The target is UPF0250 protein CMP95_11285 from Gammaproteobacteria.

Target sequence: MNNRIPLENLKIQFPCEYPIKVIGTTSPKFFMTVMQILLKYDPSLSLAKTSERMSREGKYTSITFQFFAQGEQQLKSMFAELKNCSMVRLVL

Starting antibody Fv, numbered sequentially along each chain: VH: QVQLVQSGAEVKKPGASVKVSCKAFGYSISFLVIHWVRQAPGQGLEWVGWIQNILGMTNYAQKFQGRVTMTRDTSISTAYMELSRLRSDDTAVYYCARPSLTYRALVIWGQGTMVTVSS VL: DIQMTQSPSSVSASVGDRVTIACRASESIGNELNWYQQRPGKAPQLLIYAATNLHSGVPSRFSGSGSGTDFTLTINSLQPEDFATYYCQQSWILESTFGGGTKLEIK

Backbone model:
């Protein structure tokens, strides 16, 4: 068996795991600030469900969260709060 | 079945603008990212940018900053790419593509829209 | 920006051959590297995602390897339908960039 991992369904069906990617200016507070926002919407989120990478010069940090999405309104509210966070440059 | 269907070929003069549409069938684009990728005749793939449809956030390749605008109308499951101040080297096939939720691989591609810029 | 350098730019091979194609990122991208196959006149199609995982329906003669900066696509026992252009693409951060492509031609 090759390392064949099925991709998730192309249609979003709630509830589902939603891999949220947040990119922002690297700072000591970036991860915790984003994590605090996300925990309001998914209390099950943990460090085991996150991954973090920095750009070559350390200017930007990208964090991916395996967020448990329960509905459109939950996601929309969470994205809006992230967009309003001054440390956040991009949310996917 | 899920698919992306793009608007038809366009012929434009230098200095004009073009707006290409990309309509999703089989799913809502509300929580999707749509990428735009172009390919000049005989050349490789060139990333133009993406739009995150839920809040309309965009990210453009530096080369296209100031000339490209990506928008969407979620009520008709359609994303748009507009490129202004066209030059002859903007002649290309323009693709829209949808990434997977996991790993962000471009799993679904539109059929492409040929944009020809000539005098 | 992360630059993706793909080599060779073209390769000539026979049915049954084993072919390898290399892709190098200008900085570490972990495993966020995808491979696409494009036949003439067609849109690209996903082949491998996350460096090593075959997309649904892709034959097992295709495999991907590597992490960090150095990645390889391998095609074992080439078939006539494999003569196409192959692209790598990074999806890690900021701009998503493609390699220059590798055209695989029949010898």
């Amino acid at each position: 068996m090759n390392n064949r991992i099925p991709l998730e369904n192309l249609k979003i069906q709630f509830p589902c795991e939603y891999p949220i990617k947040v990119i922002g200016t690297t700072s000591p507070k970036f991860f915790m600030t984003v994590m605090q926002i996300l925990l309001k919407y998914d209390p099950s989120l943990s460090l085991a469900k996150t991954s973090e990478r920095m750009s070559r010069e350390g200017k930007y940090t990208s964090i991916t969260f395996q967020f448990f999405a329960q509905g459109e309104q939950q996601l929309k509210s969470m994205f809006a709060e992230l967009k309003n966070c001054s440390m956040v440059r991009l949310v996917l | 079945q899920v698919q992306l269907v793009q608007s038809g070929a366009e012929v434009k003069k230098p200095g004009a603008s073009v707006k290409v549409s990309c309509k999703a069938f089989g799913y809502s684009i509300s929580f999707l990212v749509i990428h735009w990728v172009r390919q000049a005749p005989g050349q490789g793939l060139e990333w133009v940018g993406w739009i995150q449809n839920i809040l309309g956030m965009t990210n453009y390749a530096q080369k296209f900053q100031g000339r490209v605008t990506m928008t969407r109308d979620t009520s008709i499951s359609t994303a748009y790419m507009e490129l202004s101040r066209l030059r002859s080297d903007d002649t290309a096939v323009y693709y829209c593509a949808r990434p997977s939720l996991t790993y962000r691989a471009l799993v679904i591609w539109g059929q492409g829209t040929m944009v020809t810029v000539s005098s | 920006d992360i630059q993706m350098t793909q080599s060779p730019s073209s390769v000539s091979a026979s049915v049954g051959d084993r072919v390898t194609i290399a892709c190098r990122a200008s900085e570490s991208i972990g495993n966020e590297l995808n491979w696409y196959q494009q036949r003439p006149g067609k849109a690209p199609q996903l082949l491998i995602y996350a460096a090593t995982n075959l997309h649904s329906g892709v034959p097992s003669r295709f495999s991907g390897s590597g992490s960090g900066t150095d990645f390889t696509l391998t095609i074992n026992s080439l078939q006539p339908e494999d003569f196409a252009t192959y692209y790598c693409q990074q999806s890690w951060i900021l701009e998503s960039t493609f390699g220059g492509g590798t055209k695989l031609e029949i010898k």

All structures and binding outcomes here are computed predictions, not measurements.

VH R104 hydrogen-bonds to the backbone of target P19 and lies near positively charged K21, while framework VL Y49 bonds to the backbone of target I5 and touches L7. Is the VH R104L, VL Y49L mutant a poorer binder than the parent sequence, meaning the best design so far?

Result: Yes, it is predicted to be poorer. It cannot be placed reliably on the target. Losing two hydrogen bonds may outweigh any relief of charge repulsion.

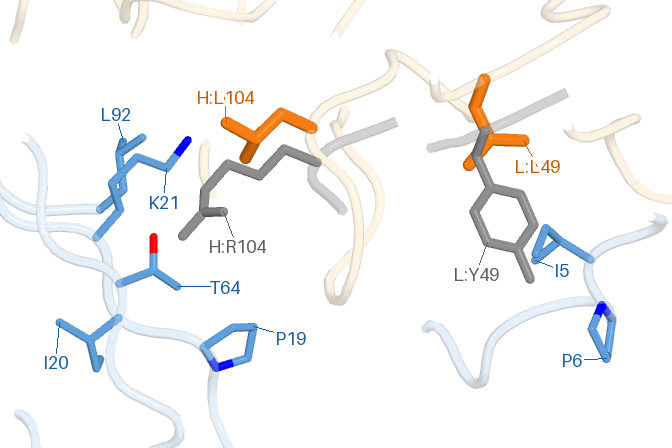
VH R104L and VL Y49L near target I5, P19 and K21, with old side chains gray, new ones orange and target residues blue. Each close-up shows one of several predicted models, with close polar atoms joined by dashes; the text goes by what most predictions agree on, which may be fewer bonds.

VH F31 in CDR-H1 touches target I12 and E72, and VH M57 in CDR-H2 touches target K83 and V91. Is binding preserved, improved, or reduced following VH F31K and M57D?

Result: Greatly reduced in the prediction, with no dependable pose. Either new charge may disrupt nonpolar packing.

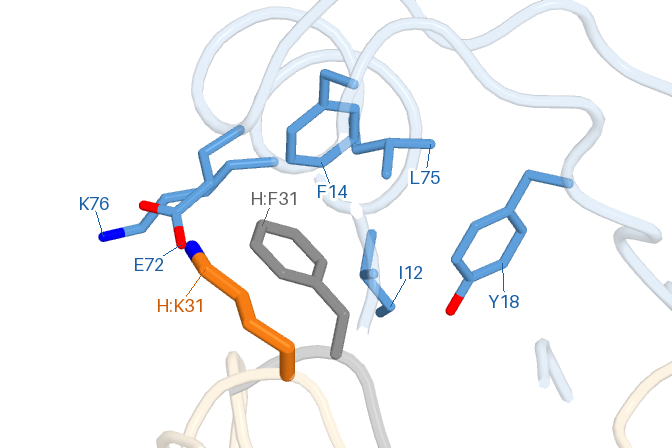
VH F31K, overlaid on the parent pose, near target I12, F14 and E72.

VH G26 in CDR-H1 only grazes target K11. Does VH G26E make the antibody less effective at binding?

Result: Yes, it is modelled as less effective. The pose is uncertain, so contacts offer no explanation, though the loop may need glycine's flexibility.

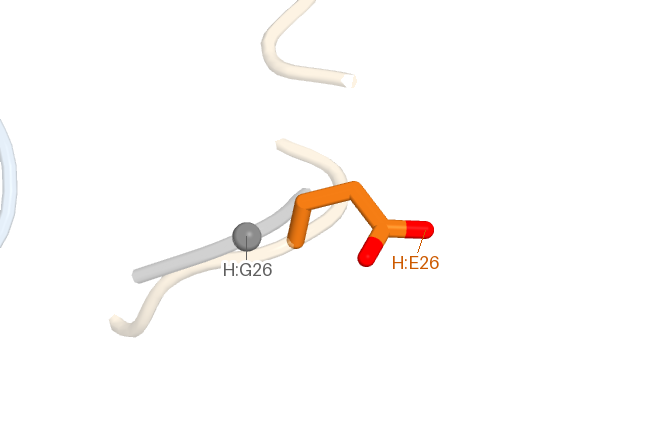
VH G26E, with no target residue close enough to draw.

VH L55 in CDR-H2 rests against target F79 and A80, while VH T102 in CDR-H3 hydrogen-bonds to target E8 through both backbone and side chain. Is the VH L55I, T102R mutant a poorer binder than the parent sequence?

Result: No, it is predicted to bind better, and both changes carry forward. VH I55 touches target F79 and K83, adding a backbone bond to K83, and VH M57 reaches target L90. VH R102 keeps only the backbone bond. A snugger fit against the helix or attraction to acidic target E8 could be responsible.

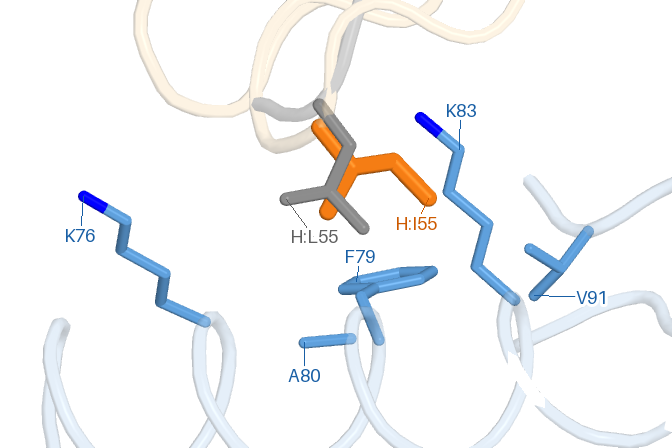
VH L55I beside target F79, A80 and K83.

VH W50 in CDR-H2 covers target L90 and L92, and VL Y49 still engages target I5 and L7. Is binding preserved, improved, or reduced following VH W50Y and VL Y49K?

Result: Predicted binding is sharply reduced, and no reliable pose emerges. A smaller ring and a charged lysine may both suit these leucines poorly.

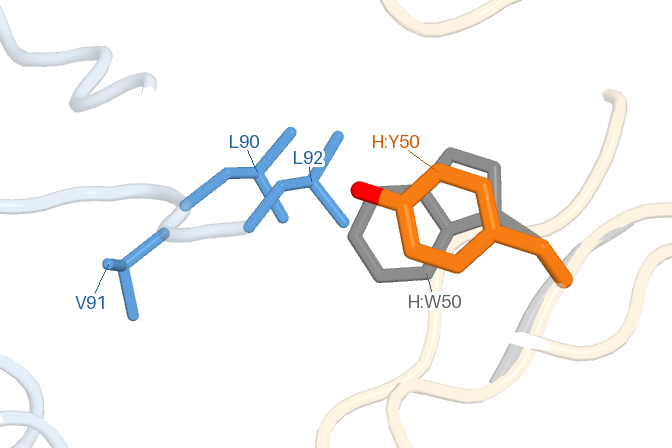
VH W50Y, overlaid on the parent pose, near target L90 and L92.

VH I54 in CDR-H2 lies against the target helix at K76 and F79. Does VH I54D render the antibody less effective?

Result: Yes, it is expected to be far less effective, and its placement is uncertain. Despite the nearby lysine, this site probably needs nonpolar bulk that aspartate lacks.

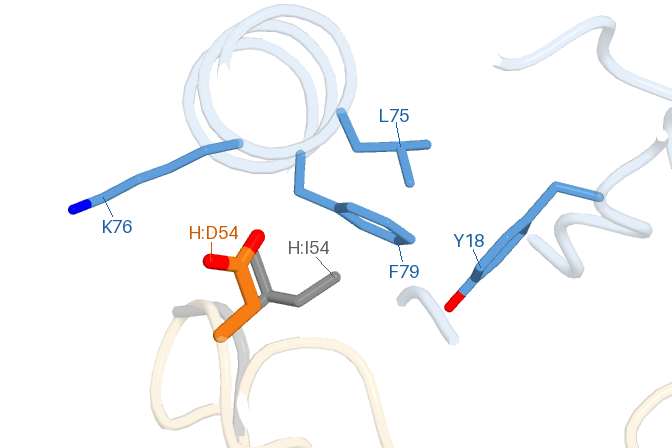
VH I54D, overlaid on the parent pose, near target L75, K76 and F79.

VH F31 now nestles among target I12, F14, E72 and L75, with a backbone bond to Y18. Is the VH F31E mutant a poorer binder than the parent sequence?

Result: Yes, far poorer in the prediction, with no trustworthy pose. Glutamate would likely bury a charge among hydrophobic residues and repel target E72.

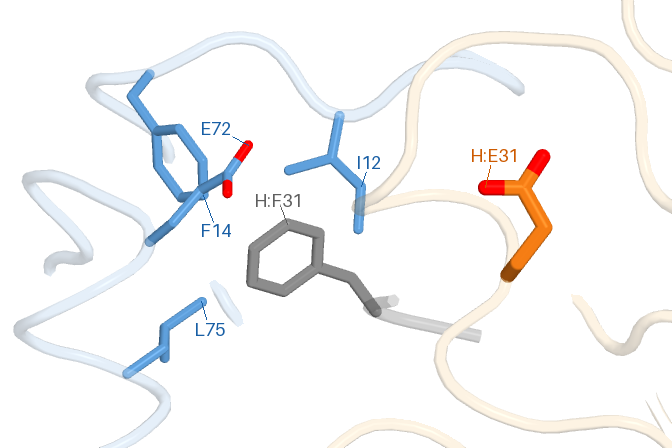
VH F31E, overlaid on the parent pose, near target I12, F14, E72 and L75.

VH G26 skims target K11, and VH I54 contacts target K76 and F79. Is binding preserved, improved, or reduced following VH G26Q and I54D?

Result: Computed binding is greatly reduced, and the pose is unresolved. VH I54D alone causes a large loss, so this says little about G26Q.

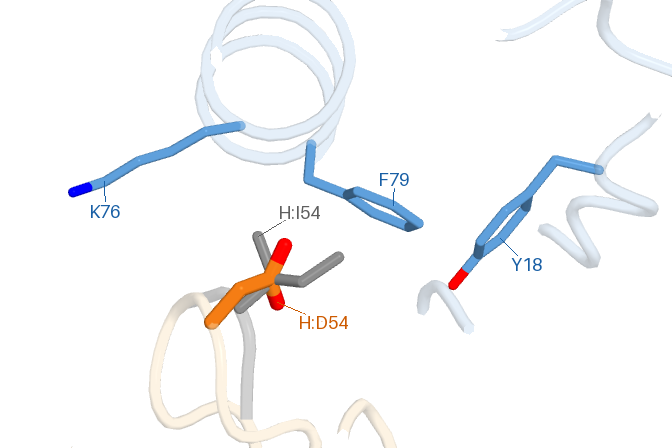
VH I54D, overlaid on the parent pose, near target Y18, K76 and F79.

VL N53 in CDR-L2 touches and hydrogen-bonds to target N3. Does VL N53M make the antibody less effective?

Result: No; it is modelled as about equally effective, and the parent sequence stays. Methionine lies against target N3 and I5, while VL L54 loses contact with target N2. New packing may offset the lost hydrogen bond.

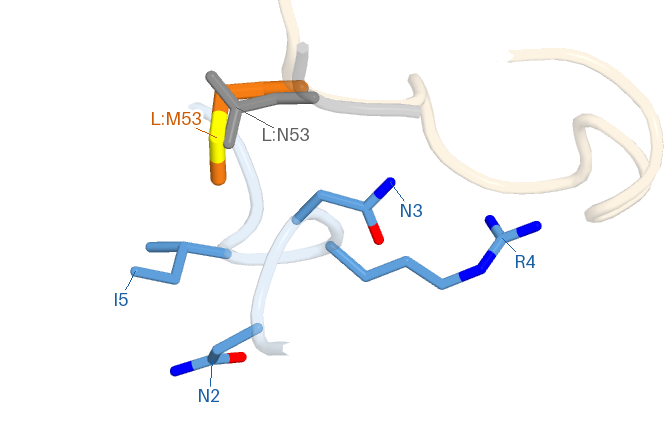
VL N53M beside target N2, N3, R4 and I5.

VH S100 and V107 in CDR-H3 both touch target L7. Is the VH S100R, V107K mutant a poorer binder than the parent sequence?

Result: Yes, it is predicted to be much poorer and cannot be positioned confidently. Two long, positive side chains probably crowd the leucine.

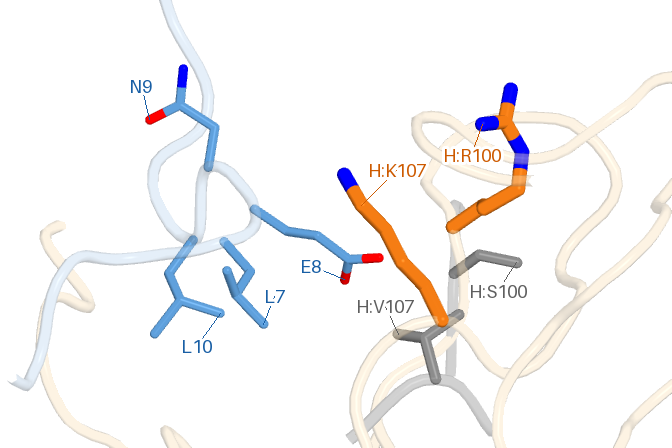
VH S100R and V107K near target L7, E8 and L10.

VH M57 contacts target K83, L90 and V91, while VL W92 in CDR-L3 leans on target R53 and makes a backbone bond to K21. Is binding preserved, improved, or reduced following VH M57Q and VL W92D?

Result: Greatly reduced, as modelled. VH Q57 touches target L90 and bonds to the backbone of R89 and V91, and VL D92 forms a salt bridge with target R53. Elsewhere, contact with target F14 and bonds to E8 and L10 disappear. The new polar contacts apparently fail to repay these losses.

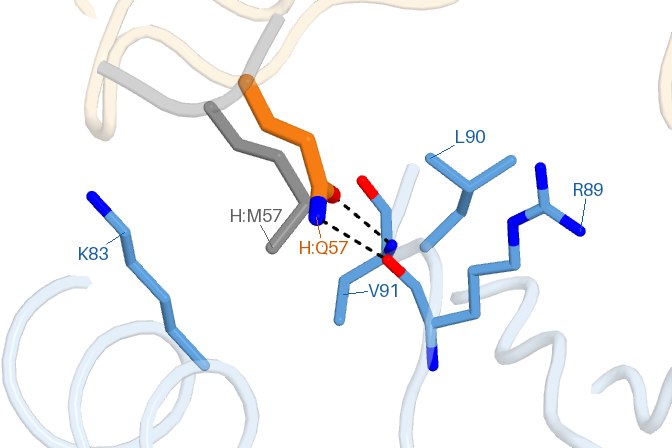
VH M57Q beside target K83, R89, L90 and V91.

VL E32 in CDR-L1 forms a salt bridge with target R53, and VL W92 engages target R53 and K21. Do VL E32D and W92D render the antibody less effective?

Result: No; predicted binding is about the same, and neither change is kept. Both aspartates pair with target R53, perhaps compensating for the lost ring. This casts suspicion on VH M57Q in the previous mutant, although VL E32D could be masking a cost of W92D.

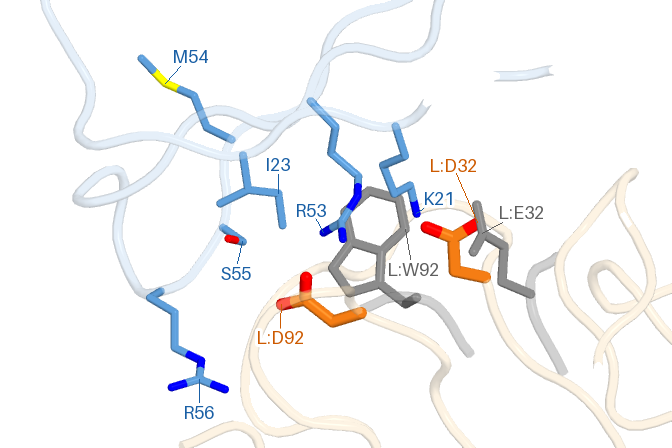
VL E32D and W92D near target K21 and R53.

VH L32 in CDR-H1 has no consistent contact with the target. Is the VH L32H mutant a poorer binder than the parent sequence?

Result: No, it is predicted to be a far better binder and becomes the parent sequence. The histidine ring settles against target I12, plausibly extending the patch held by VH F31, though this contact may not explain the whole gain.

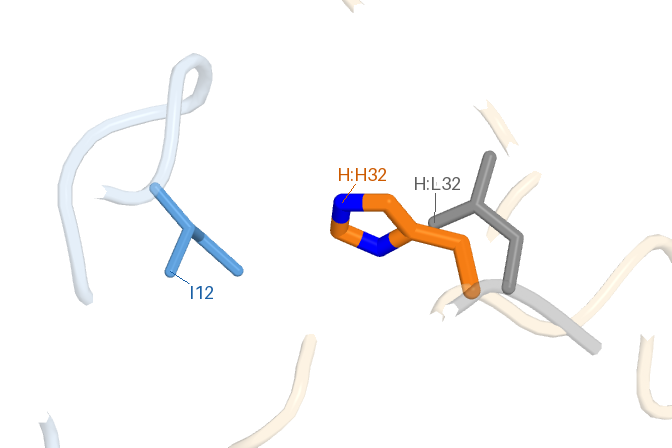
VH L32H beside target I12.

VH N59 in CDR-H2 touches target L90, and VL S91 in CDR-L3 brushes target K21. Is binding preserved, improved, or reduced following VH N59G and VL S91G?

Result: Reduced in the prediction. VH G59 loses steady contact, while VL G91 still brushes target K21. Lost packing or looser loops may be the cause.

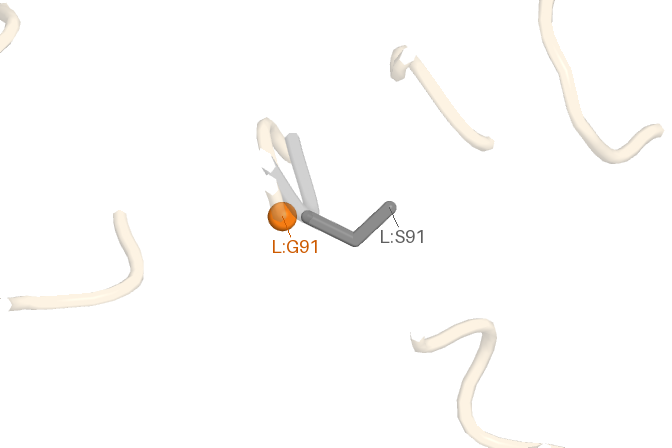
VL S91G, with no target residue near enough to show.

In this parent sequence, VH F31 touches target F14 and makes a backbone bond to Y18, while VH V107 touches target L10. Do VH F31I and V107T make the antibody less effective?

Result: No; it is expected to be about equally effective, and the changes are not kept. VH I31 retains the bond and contacts target I12, F14, Y18, E72 and L75, while VH T107 only skims target L7 and L10. VL gains contacts with target I5 and R53. VH position 31 seems to need hydrophobicity more than a ring.

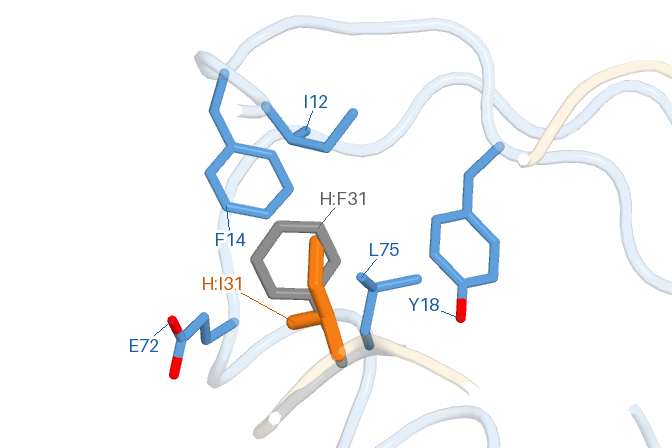
VH F31I among target I12, F14, Y18, E72 and L75.

VL E32 now only grazes target K21, and VL L54 in CDR-L2 rests on target R4. Is the VL E32D, L54H mutant a poorer binder than the parent sequence?

Result: No, it is modelled as a better binder, and both changes carry forward. VL D32 forms a salt bridge with target R53, while VL H54 has no lasting contact. Backbone bonds appear from VH G26 to target K11 and from VL W92 to target R53, and VH Y103 reaches target I5. The shorter acid may meet the arginine better, but neither change is tested alone.

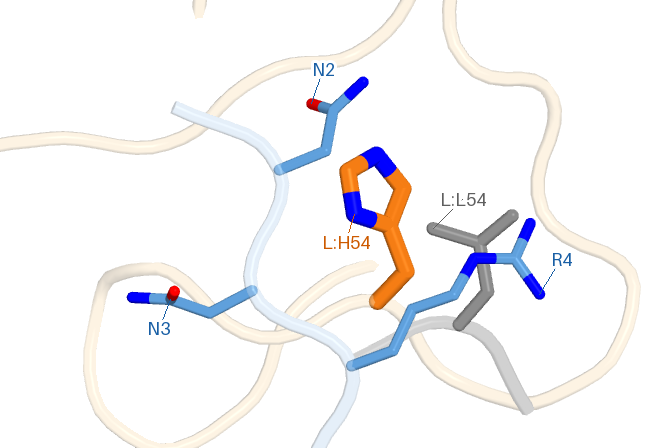
VL L54H near target N2, N3 and R4.

VH L101 in CDR-H3 fits among target E8, I12, Y18 and P19, while VL Y49 bonds to the backbone of target I5 and touches L7. Is binding preserved, improved, or reduced following VH L101W and VL Y49F?

Result: Predicted binding is greatly reduced. VH W101 bonds to the backbone of target N9 and touches I12, C16, Y18 and P19, while VL F49 touches target I5 without a hydrogen bond. VH G26, F31 and H32 all lose contacts. Tryptophan's bulk may displace CDR-H1, and the missing hydroxyl may add to the cost.

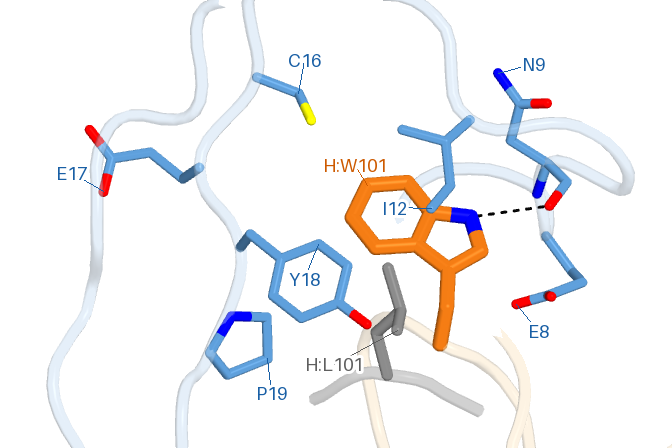
VH L101W among target N9, I12, C16, Y18 and P19.

The best design overall carries VH L32H, L55I and T102R with VL E32D and L54H, and is predicted to bind far better than the start.

Final sequence: VH: QVQLVQSGAEVKKPGASVKVSCKAFGYSISFHVIHWVRQAPGQGLEWVGWIQNIIGMTNYAQKFQGRVTMTRDTSISTAYMELSRLRSDDTAVYYCARPSLRYRALVIWGQGTMVTVSS VL: DIQMTQSPSSVSASVGDRVTIACRASESIGNDLNWYQQRPGKAPQLLIYAATNHHSGVPSRFSGSGSGTDFTLTINSLQPEDFATYYCQQSWILESTFGGGTKLEIK

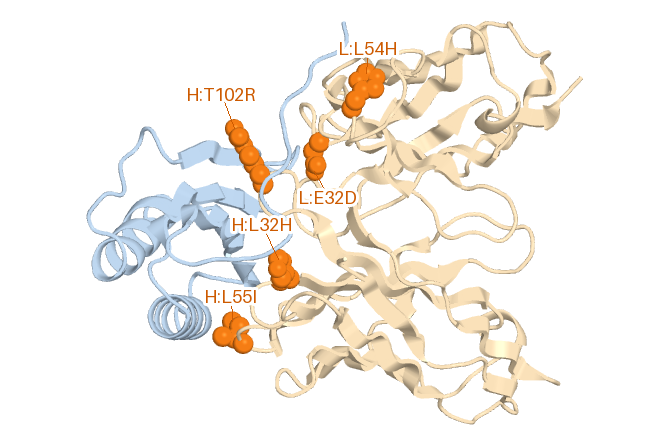
The final complex, with the target pale blue, the antibody pale orange and side chains that differ from the start as orange spheres.

The predictions favor a largely hydrophobic VH surface: phenylalanine or isoleucine at 31 and histidine at 32 against target I12, isoleucines at 54 and 55 against target F79, W50 and M57 over target L90 to L92, and a moderately sized L101 beside target Y18. Around it, they favor VH N59 near target L90, hydrogen bonds from VH R104 and VL Y49 to the target backbone, and an acid at VL 32 facing target R53.

They disfavor charge at VH 31 or 54 and glutamate at VH 26. Less certainly, because these changes come in pairs, they also disfavor polar replacements for VH M57, long positive side chains around target L7, extra bulk at VH 101 and loss of the VL Y49 hydroxyl.